Point mutations in a minibinder against a four-helix bundle protein from Dialister

Target sequence: MGSYRDLQVFQLSRKLTVLTYKQVVSKMPPSEIYALSSQIRRAVTSITFNIAEGYGRKTLKDRIHFLYIARGSLYELEAQLITCMDLGYLKQEEMKDVVLLQSQVARMLAGLIRANEMSQGNISQ

Starting minibinder, 94 residues: MSAASIKAKFQAAIRDFLKSKLTLEDLEKFVEKAKALKAEVEALPDPDSDESKRVRGFIDLILEQADVAMDPPVEGTSVEEQIAYFAQFLANLQ

Here is the predicted structure of the unmutated complex.
């Protein structure tokens, strides 16, 4: 099926969510459960959810809008991972796979956005 | 040679890759073909025309995504899976 579930970026964003919970959220101190940990959970799940939301939208313009929201959540997650390191909650090596996968998802999303923008330009002509 | 004919050759290279076994060797062959076609666009008499720029931009997009597919796999992924996802990205562009 040519649905959003077939998208590379959607599948890898699902894996990013699982890995973030396993390698980051699980190691956060209890004092953060309703603070930074909650923000991390919201940011990483928002990536997957906004990709799916965009592909449920009627227009290409709306799709691109939600893909940009997903990109914003990827940047937020990156900043949150850096913050976890700065606060001493995790070391860089403990987050290595999450950081690599976040980068992978971000570059795939950039490609998907650009591909959709190229299609939008063709429609406008 | 024109930008349009190079685009047609690139589209044919995409179709050939999608019909392959999608191995790393197949991806590497495709990347080499894409790079060669990019060089042909750059060698056109008018490489900065709108059409030449669009064709070059399309090839660059695909090469960037192929590079992502060649990243070292992380827990829960494999190179074979990454190549399959890249192939789905290409198929959705058709």

The site on the Dialister bundle is mostly helical. Hydrophobic and small target residues, including Leu12, Leu100, Leu101, Met108, Gly111 and Ala115, lie among polar and charged ones such as Gln8, Lys15, Gln104 and Arg107. The starting binder covers this surface with helix 3, helix 4 and the loop between them. All structures here are computed, and every gain, loss or lack of change is likewise an estimate rather than a measurement. Each round mutates the binder and compares the result with the running best.

1. Asn92Val, in helix 4, is predicted to strengthen binding. The asparagine only grazes target Leu7, whereas valine rests against target Ala115 and Asn116. The binder also shifts: its Gln65, Thr77 and Gln82 gain packing against target Gly111, Leu12 and Gln104, respectively, while its Leu61 leaves Gly111 and Ala115 and its Glu75 loses a salt bridge to target Lys22. A compact nonpolar side chain plausibly suits the surface around Ala115, although the shift may contribute too. The mutation is carried forward.

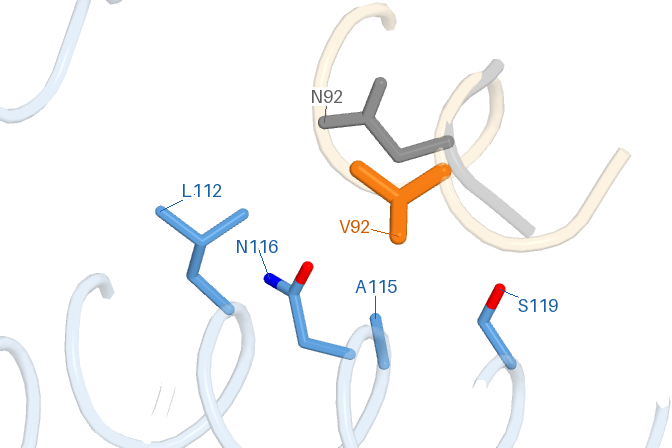
Asn92Val near target Ala115 and Asn116, with the old binder laid onto the new pose, the old side chain gray, the new one orange and target residues blue. Here and below, any dashes link polar atoms that lie close in one sampled model; the discussion ignores those that don't recur across predictions.

2. Leu61Met, in helix 3, leaves predicted affinity about the same. Methionine lies against target Arg114 and Met118 just as leucine does, suggesting that either hydrophobic side chain can cover this patch. The running best keeps Leu61.

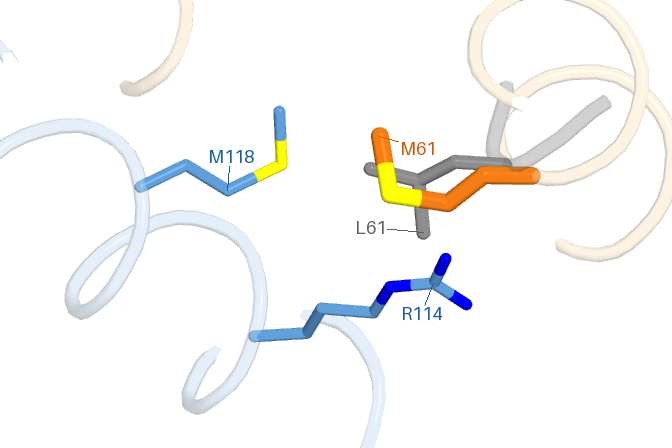
Leu61Met beside target Arg114 and Met118.

3. With Val92Tyr, in helix 4, predicted affinity falls sharply. Tyrosine preserves the contacts with target Ala115 and Asn116 and adds a hydrogen bond to the latter. Along the same helix, however, binder Gln82, Ala84 and Gln88 lose their packing against target Met108, Gln8 and Leu7, respectively. The large ring probably keeps helix 4 from seating closely, a cost that the new bond does not repay. Val92 stays.

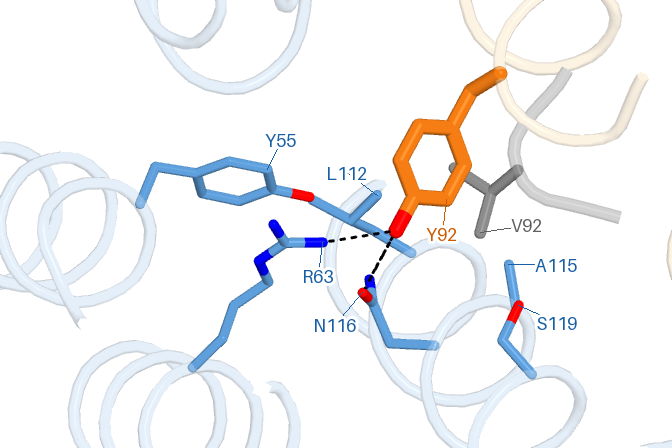
Val92Tyr among target residues including Leu112, Ala115, Asn116 and Ser119.

4. Thr77Ile, in the connecting loop, comes out behind in the prediction. Threonine touches target Leu12, and isoleucine reaches Leu101 and Gln104 as well. The backbone of binder Val68 gains a hydrogen bond to Gln104, but binder Gln82 loses its packing against target Gln104 and Met108, and binder Ala84 parts from target Gln8. The loop seems to gain contact at the expense of helix 4, and Thr77 is retained.

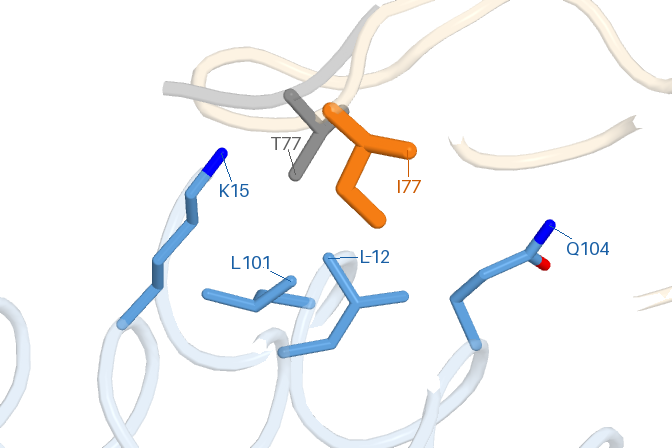
Thr77Ile with target Leu12, Lys15, Leu101 and Gln104.

5. Gly57Glu, in helix 3, is predicted to improve binding. Neither residue makes a lasting contact with the target, and the only addition elsewhere is the hydrogen bond from the binder's Val68 backbone to target Gln104. That bond also appears in round 4, so the contacts do not readily explain the gain. Glutamate favors a helix more than glycine does and may steady the binder's fold. Glu57 joins the running best.

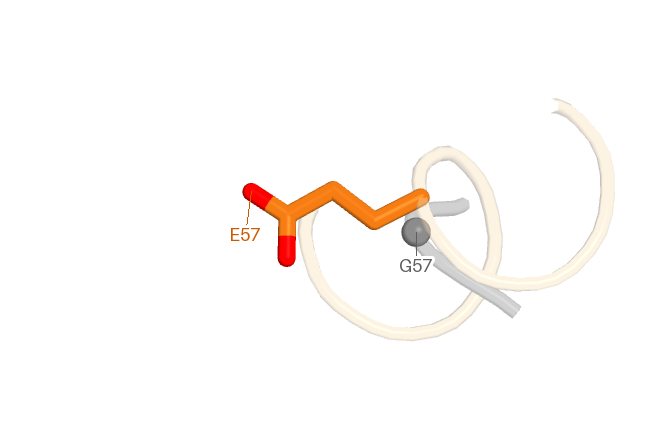
Gly57Glu, with no target residue near enough to be drawn.

6. Predicted affinity rises with Asp71Glu, in the loop. Both acids form a salt bridge with target Arg107, and the extra methylene group of glutamate may let the charges meet with less strain. The backbone hydrogen bond between binder Val68 and target Gln104 disappears, which further suggests that it is not decisive. Glu71 is carried forward with Glu57 and Val92.

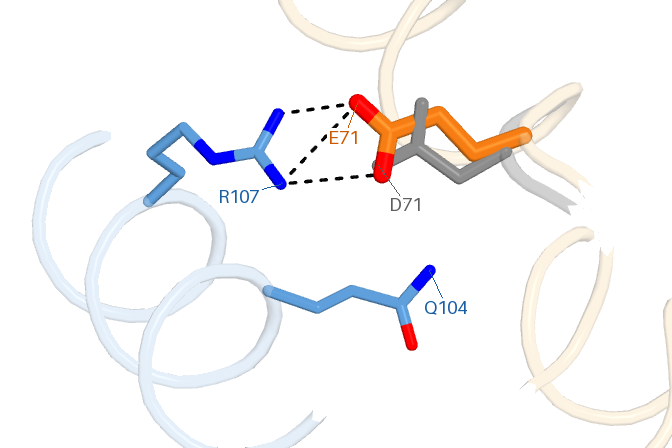
Asp71Glu beside target Gln104 and Arg107.

7. Gln82Asn, in helix 4, comes out about level with the running best. Glutamine hydrogen-bonds to target Gln104 and lies against both Gln104 and Met108, while the shorter asparagine keeps only Met108. Binder Glu81 and Tyr85 gain contact with target Gln8, which may offset the loss. Gln82 remains.

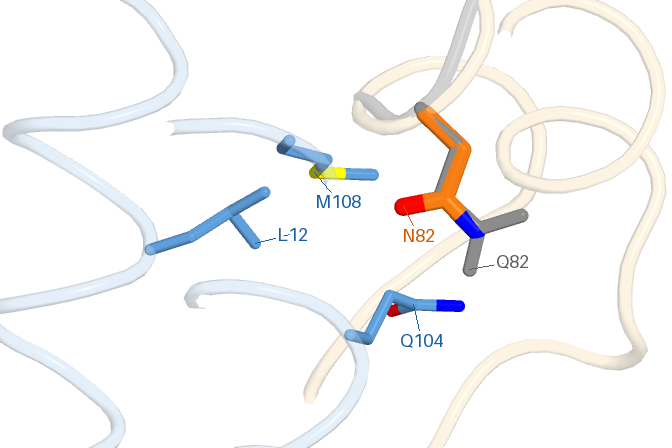
Gln82Asn with target Leu12, Gln104 and Met108.

8. Phe89Tyr, in helix 4, has little effect on predicted binding. Either ring covers target Gly111 and Ala115, whose small size leaves room for a broad side chain on the helix surface. The added hydroxyl finds no hydrogen-bond partner on the target and appears merely tolerated. Phe89 is kept.

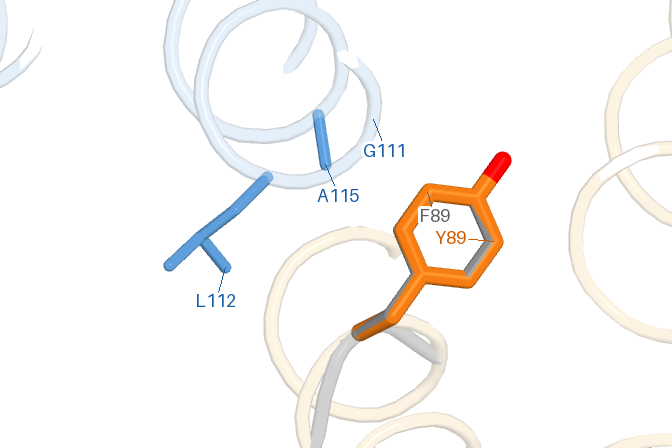
Phe89Tyr beside target Gly111, Leu112 and Ala115.

9. Phe89Ser, at the same position, is predicted to weaken binding greatly. The ring's contacts with target Gly111 and Ala115 vanish, and the binder adopts a different pose. There the serine touches target Leu7 and Gln8, hydrogen-bonds to the Gln8 backbone and pairs its own backbone with that of target Asp6. Together with round 8, this suggests that an aromatic ring holds the binder in place in a way these polar contacts cannot. The mutation is discarded.

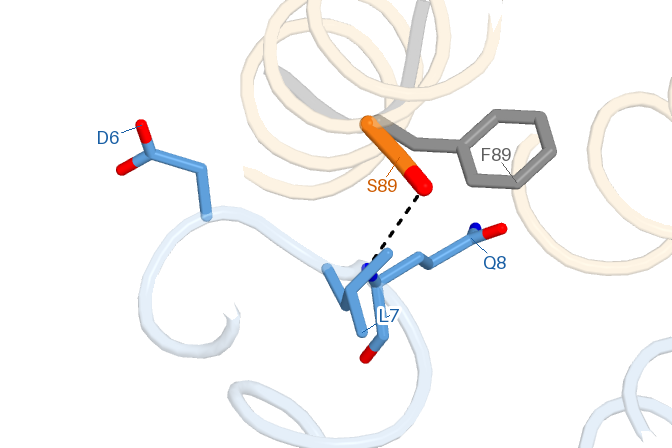
Phe89Ser near target Asp6, Leu7 and Gln8, with the old binder laid onto the new pose.

10. Val68Asp, in helix 3, comes out far behind in the prediction. Valine sits against target Arg107 and Met108, but the variant cannot be placed reliably on the target, so its contacts are unknown. Although an acid might seem a match for the arginine, the likely problem is that it replaces nonpolar packing with a charge that is costly to bury beside methionine. Val68 stays.

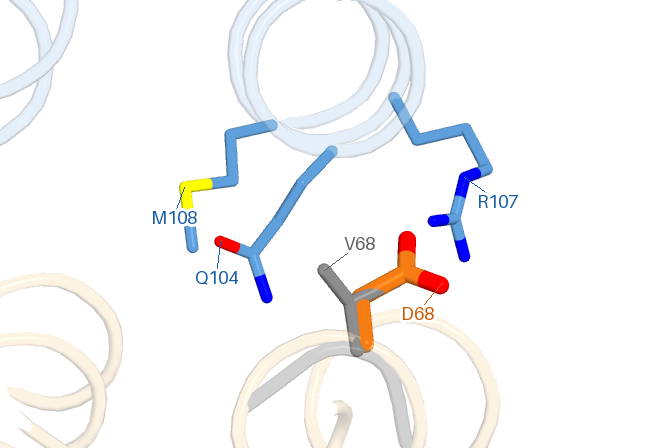
Val68Asp laid onto the earlier design's pose, with target Gln104, Arg107 and Met108.

11. With Gln65Tyr, in helix 3, predicted affinity decreases steeply. Glutamine hydrogen-bonds to the backbone of target Arg107 and lies over Gly111, whereas tyrosine rests on Met108 and bonds to its backbone in a shifted pose. Binder Val68 and Glu71 gain contact with target Gln104, as does binder Tyr85 with target Gln11. However, Val68 loses its packing against Arg107, binder Thr77 leaves target Leu12, and binder Gln82 loses its hydrogen bond to Gln104. The ring is probably too bulky for the original fit, and Gln65 is retained.

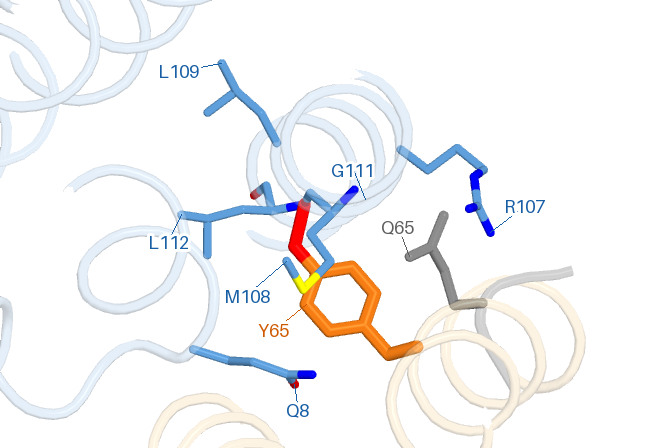
Gln65Tyr among target residues including Arg107, Met108 and Gly111.

12. Tyr85Arg, in helix 4, is predicted to impair binding severely. In the running best, the tyrosine lies against target Met108 and hydrogen-bonds to its backbone. With arginine, no dependable arrangement of the complex emerges. A flexible, charged side chain presumably substitutes poorly for a ring on this nonpolar patch. The running best is unchanged.

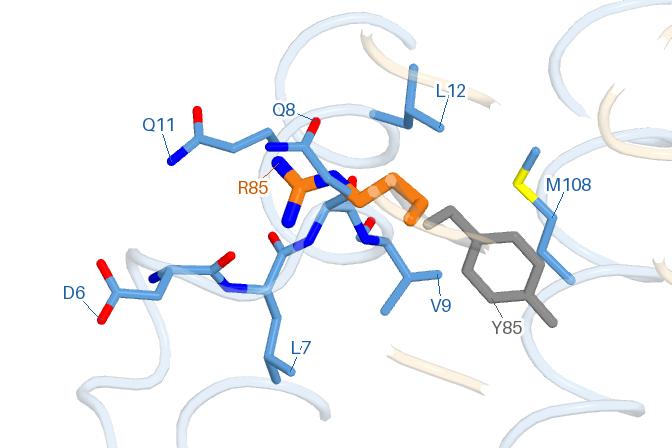
Tyr85Arg laid onto the earlier design's pose, with target residues including Gln8, Leu12 and Met108.

13. Tyr85Trp brings a large fall in predicted affinity. Tryptophan meets target Gln8 and gives up both the packing and the hydrogen bond at Met108. Binder Gln82 also loses packing against target Gln104 and Met108, and binder Val74 parts from target Asp97. Aromatic character alone thus seems insufficient, perhaps because the larger ring cannot reproduce tyrosine's geometry. Tyr85 stays.

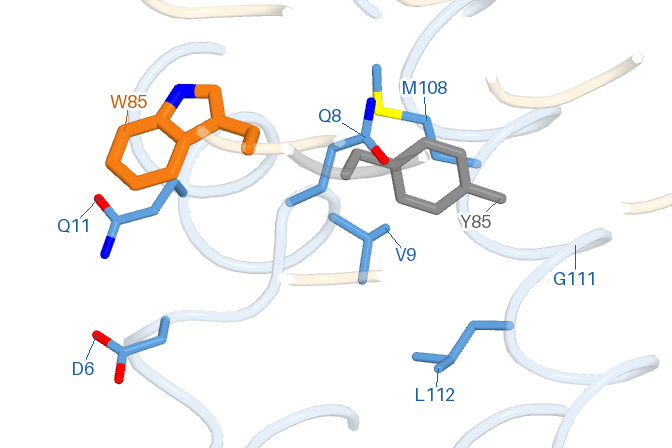
Tyr85Trp with target residues including Gln8, Met108 and Gly111.

14. Pro73Ile, in the loop, finishes far behind the running best in the prediction. Neither residue holds a consistent contact with the target, and the only change elsewhere is that binder Tyr85 gains contact with target Gln8. The contacts do not explain the loss. Proline restricts the backbone and may hold the loop in a shape that presents its neighbors to the target. Pro73 is kept.

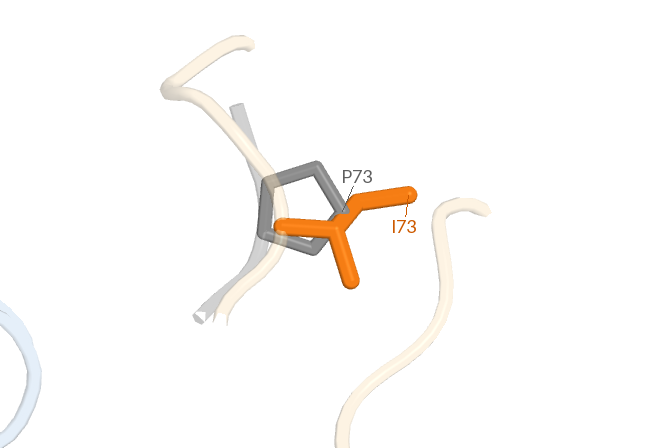
Pro73Ile, with no target residue near enough to be drawn.

15. Tyr85Leu, in helix 4, is predicted to weaken binding greatly. Leucine touches target Gln8, Val9, Leu12 and Met108, and binder Thr77 gains contact with target Leu101, but the hydrogen bond to the Met108 backbone is gone. Wider hydrophobic contact apparently does not compensate. The arginine, tryptophan and leucine results together suggest that this position depends on a ring of the appropriate size carrying a well-placed hydroxyl. Tyr85 remains.

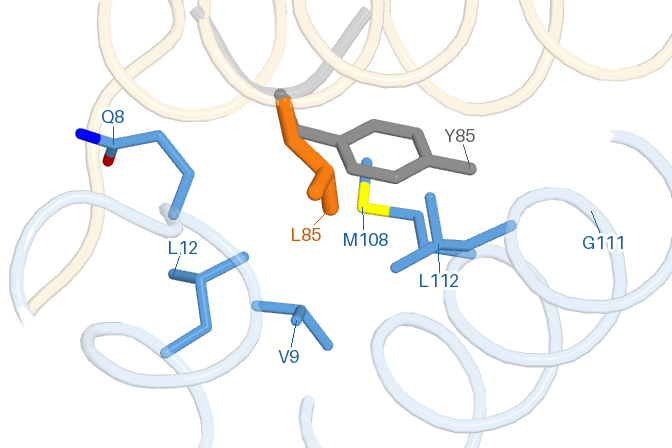
Tyr85Leu among target residues including Gln8, Val9, Leu12 and Met108.

16. With Leu93Val, near the end of helix 4, predicted affinity decreases. Leucine spans target Ala115 and Met118, while the shorter valine reaches only Ala115. The lost methionine contact is the simplest explanation, though valine's lower preference for helices may add to it. The running best keeps Leu93.

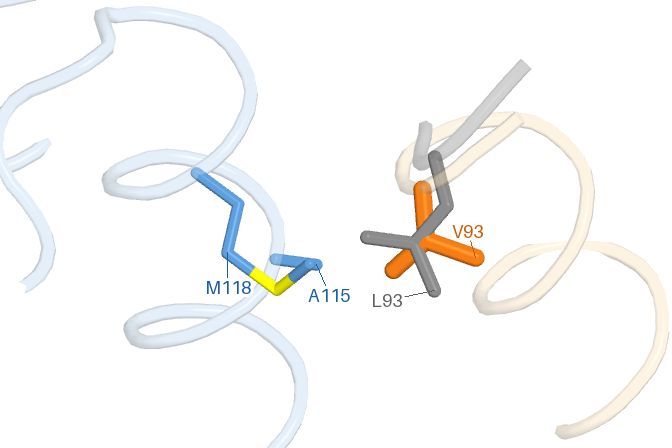
Leu93Val beside target Ala115 and Met118.

17. Ala84Glu, in helix 4, leaves predicted binding essentially unchanged. Both residues touch target Gln8, and the acid adds no salt bridge or hydrogen bond with the target. Its charge probably stays exposed to solvent. Ala84 is retained.

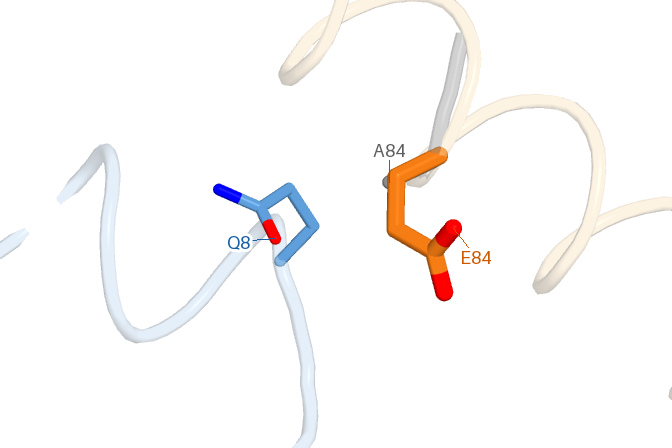
Ala84Glu beside target Gln8.

The best design overall is Gly57Glu/Asp71Glu/Asn92Val. It comes out far ahead of the starting binder in the prediction, and its interface is modelled with confidence.

Final sequence: MSAASIKAKFQAAIRDFLKSKLTLEDLEKFVEKAKALKAEVEALPDPDSDESKRVREFIDLILEQADVAMEPPVEGTSVEEQIAYFAQFLAVLQ

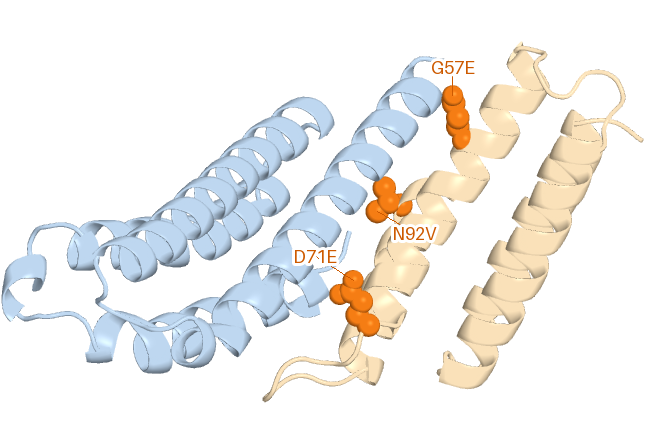
The final complex, with the target pale blue, the binder pale orange and the Gly57Glu/Asp71Glu/Asn92Val side chains as orange spheres.

The predictions favor a binder that covers the target helix from Arg107 to Met118 with closely fitted side chains. Target Met108 is best served by binder Val68 and by Tyr85, which also bonds to its backbone. Target Gly111 and Ala115 call for an aromatic ring at binder position 89, either phenylalanine or tyrosine. Around Ala115, compact valine is preferred at binder position 92, and leucine at 93 has the reach to meet Met118. Binder position 61 accepts leucine or methionine.

Among polar residues, the predictions favor binder Gln65 against the backbone of target Arg107, and glutamate over aspartate at position 71 for the salt bridge to its side chain. Binder Glu81 pairs with target Lys15 and binder Val74 covers target Leu100 and Leu101, but neither position is tested. Binder positions 82 and 84 tolerate asparagine and glutamate, respectively. Glu57 and Pro73 are favored without lasting target contact, possibly because they support the binder's shape.

The changes to avoid in the binder, according to the predictions, are aspartate at 68, tyrosine at 65 or 92, smaller side chains at 89 or 93, isoleucine at 73 or 77, and replacement of Tyr85. An added local contact is a poor guide on this target when it comes at the cost of packing along the binder's helix 4.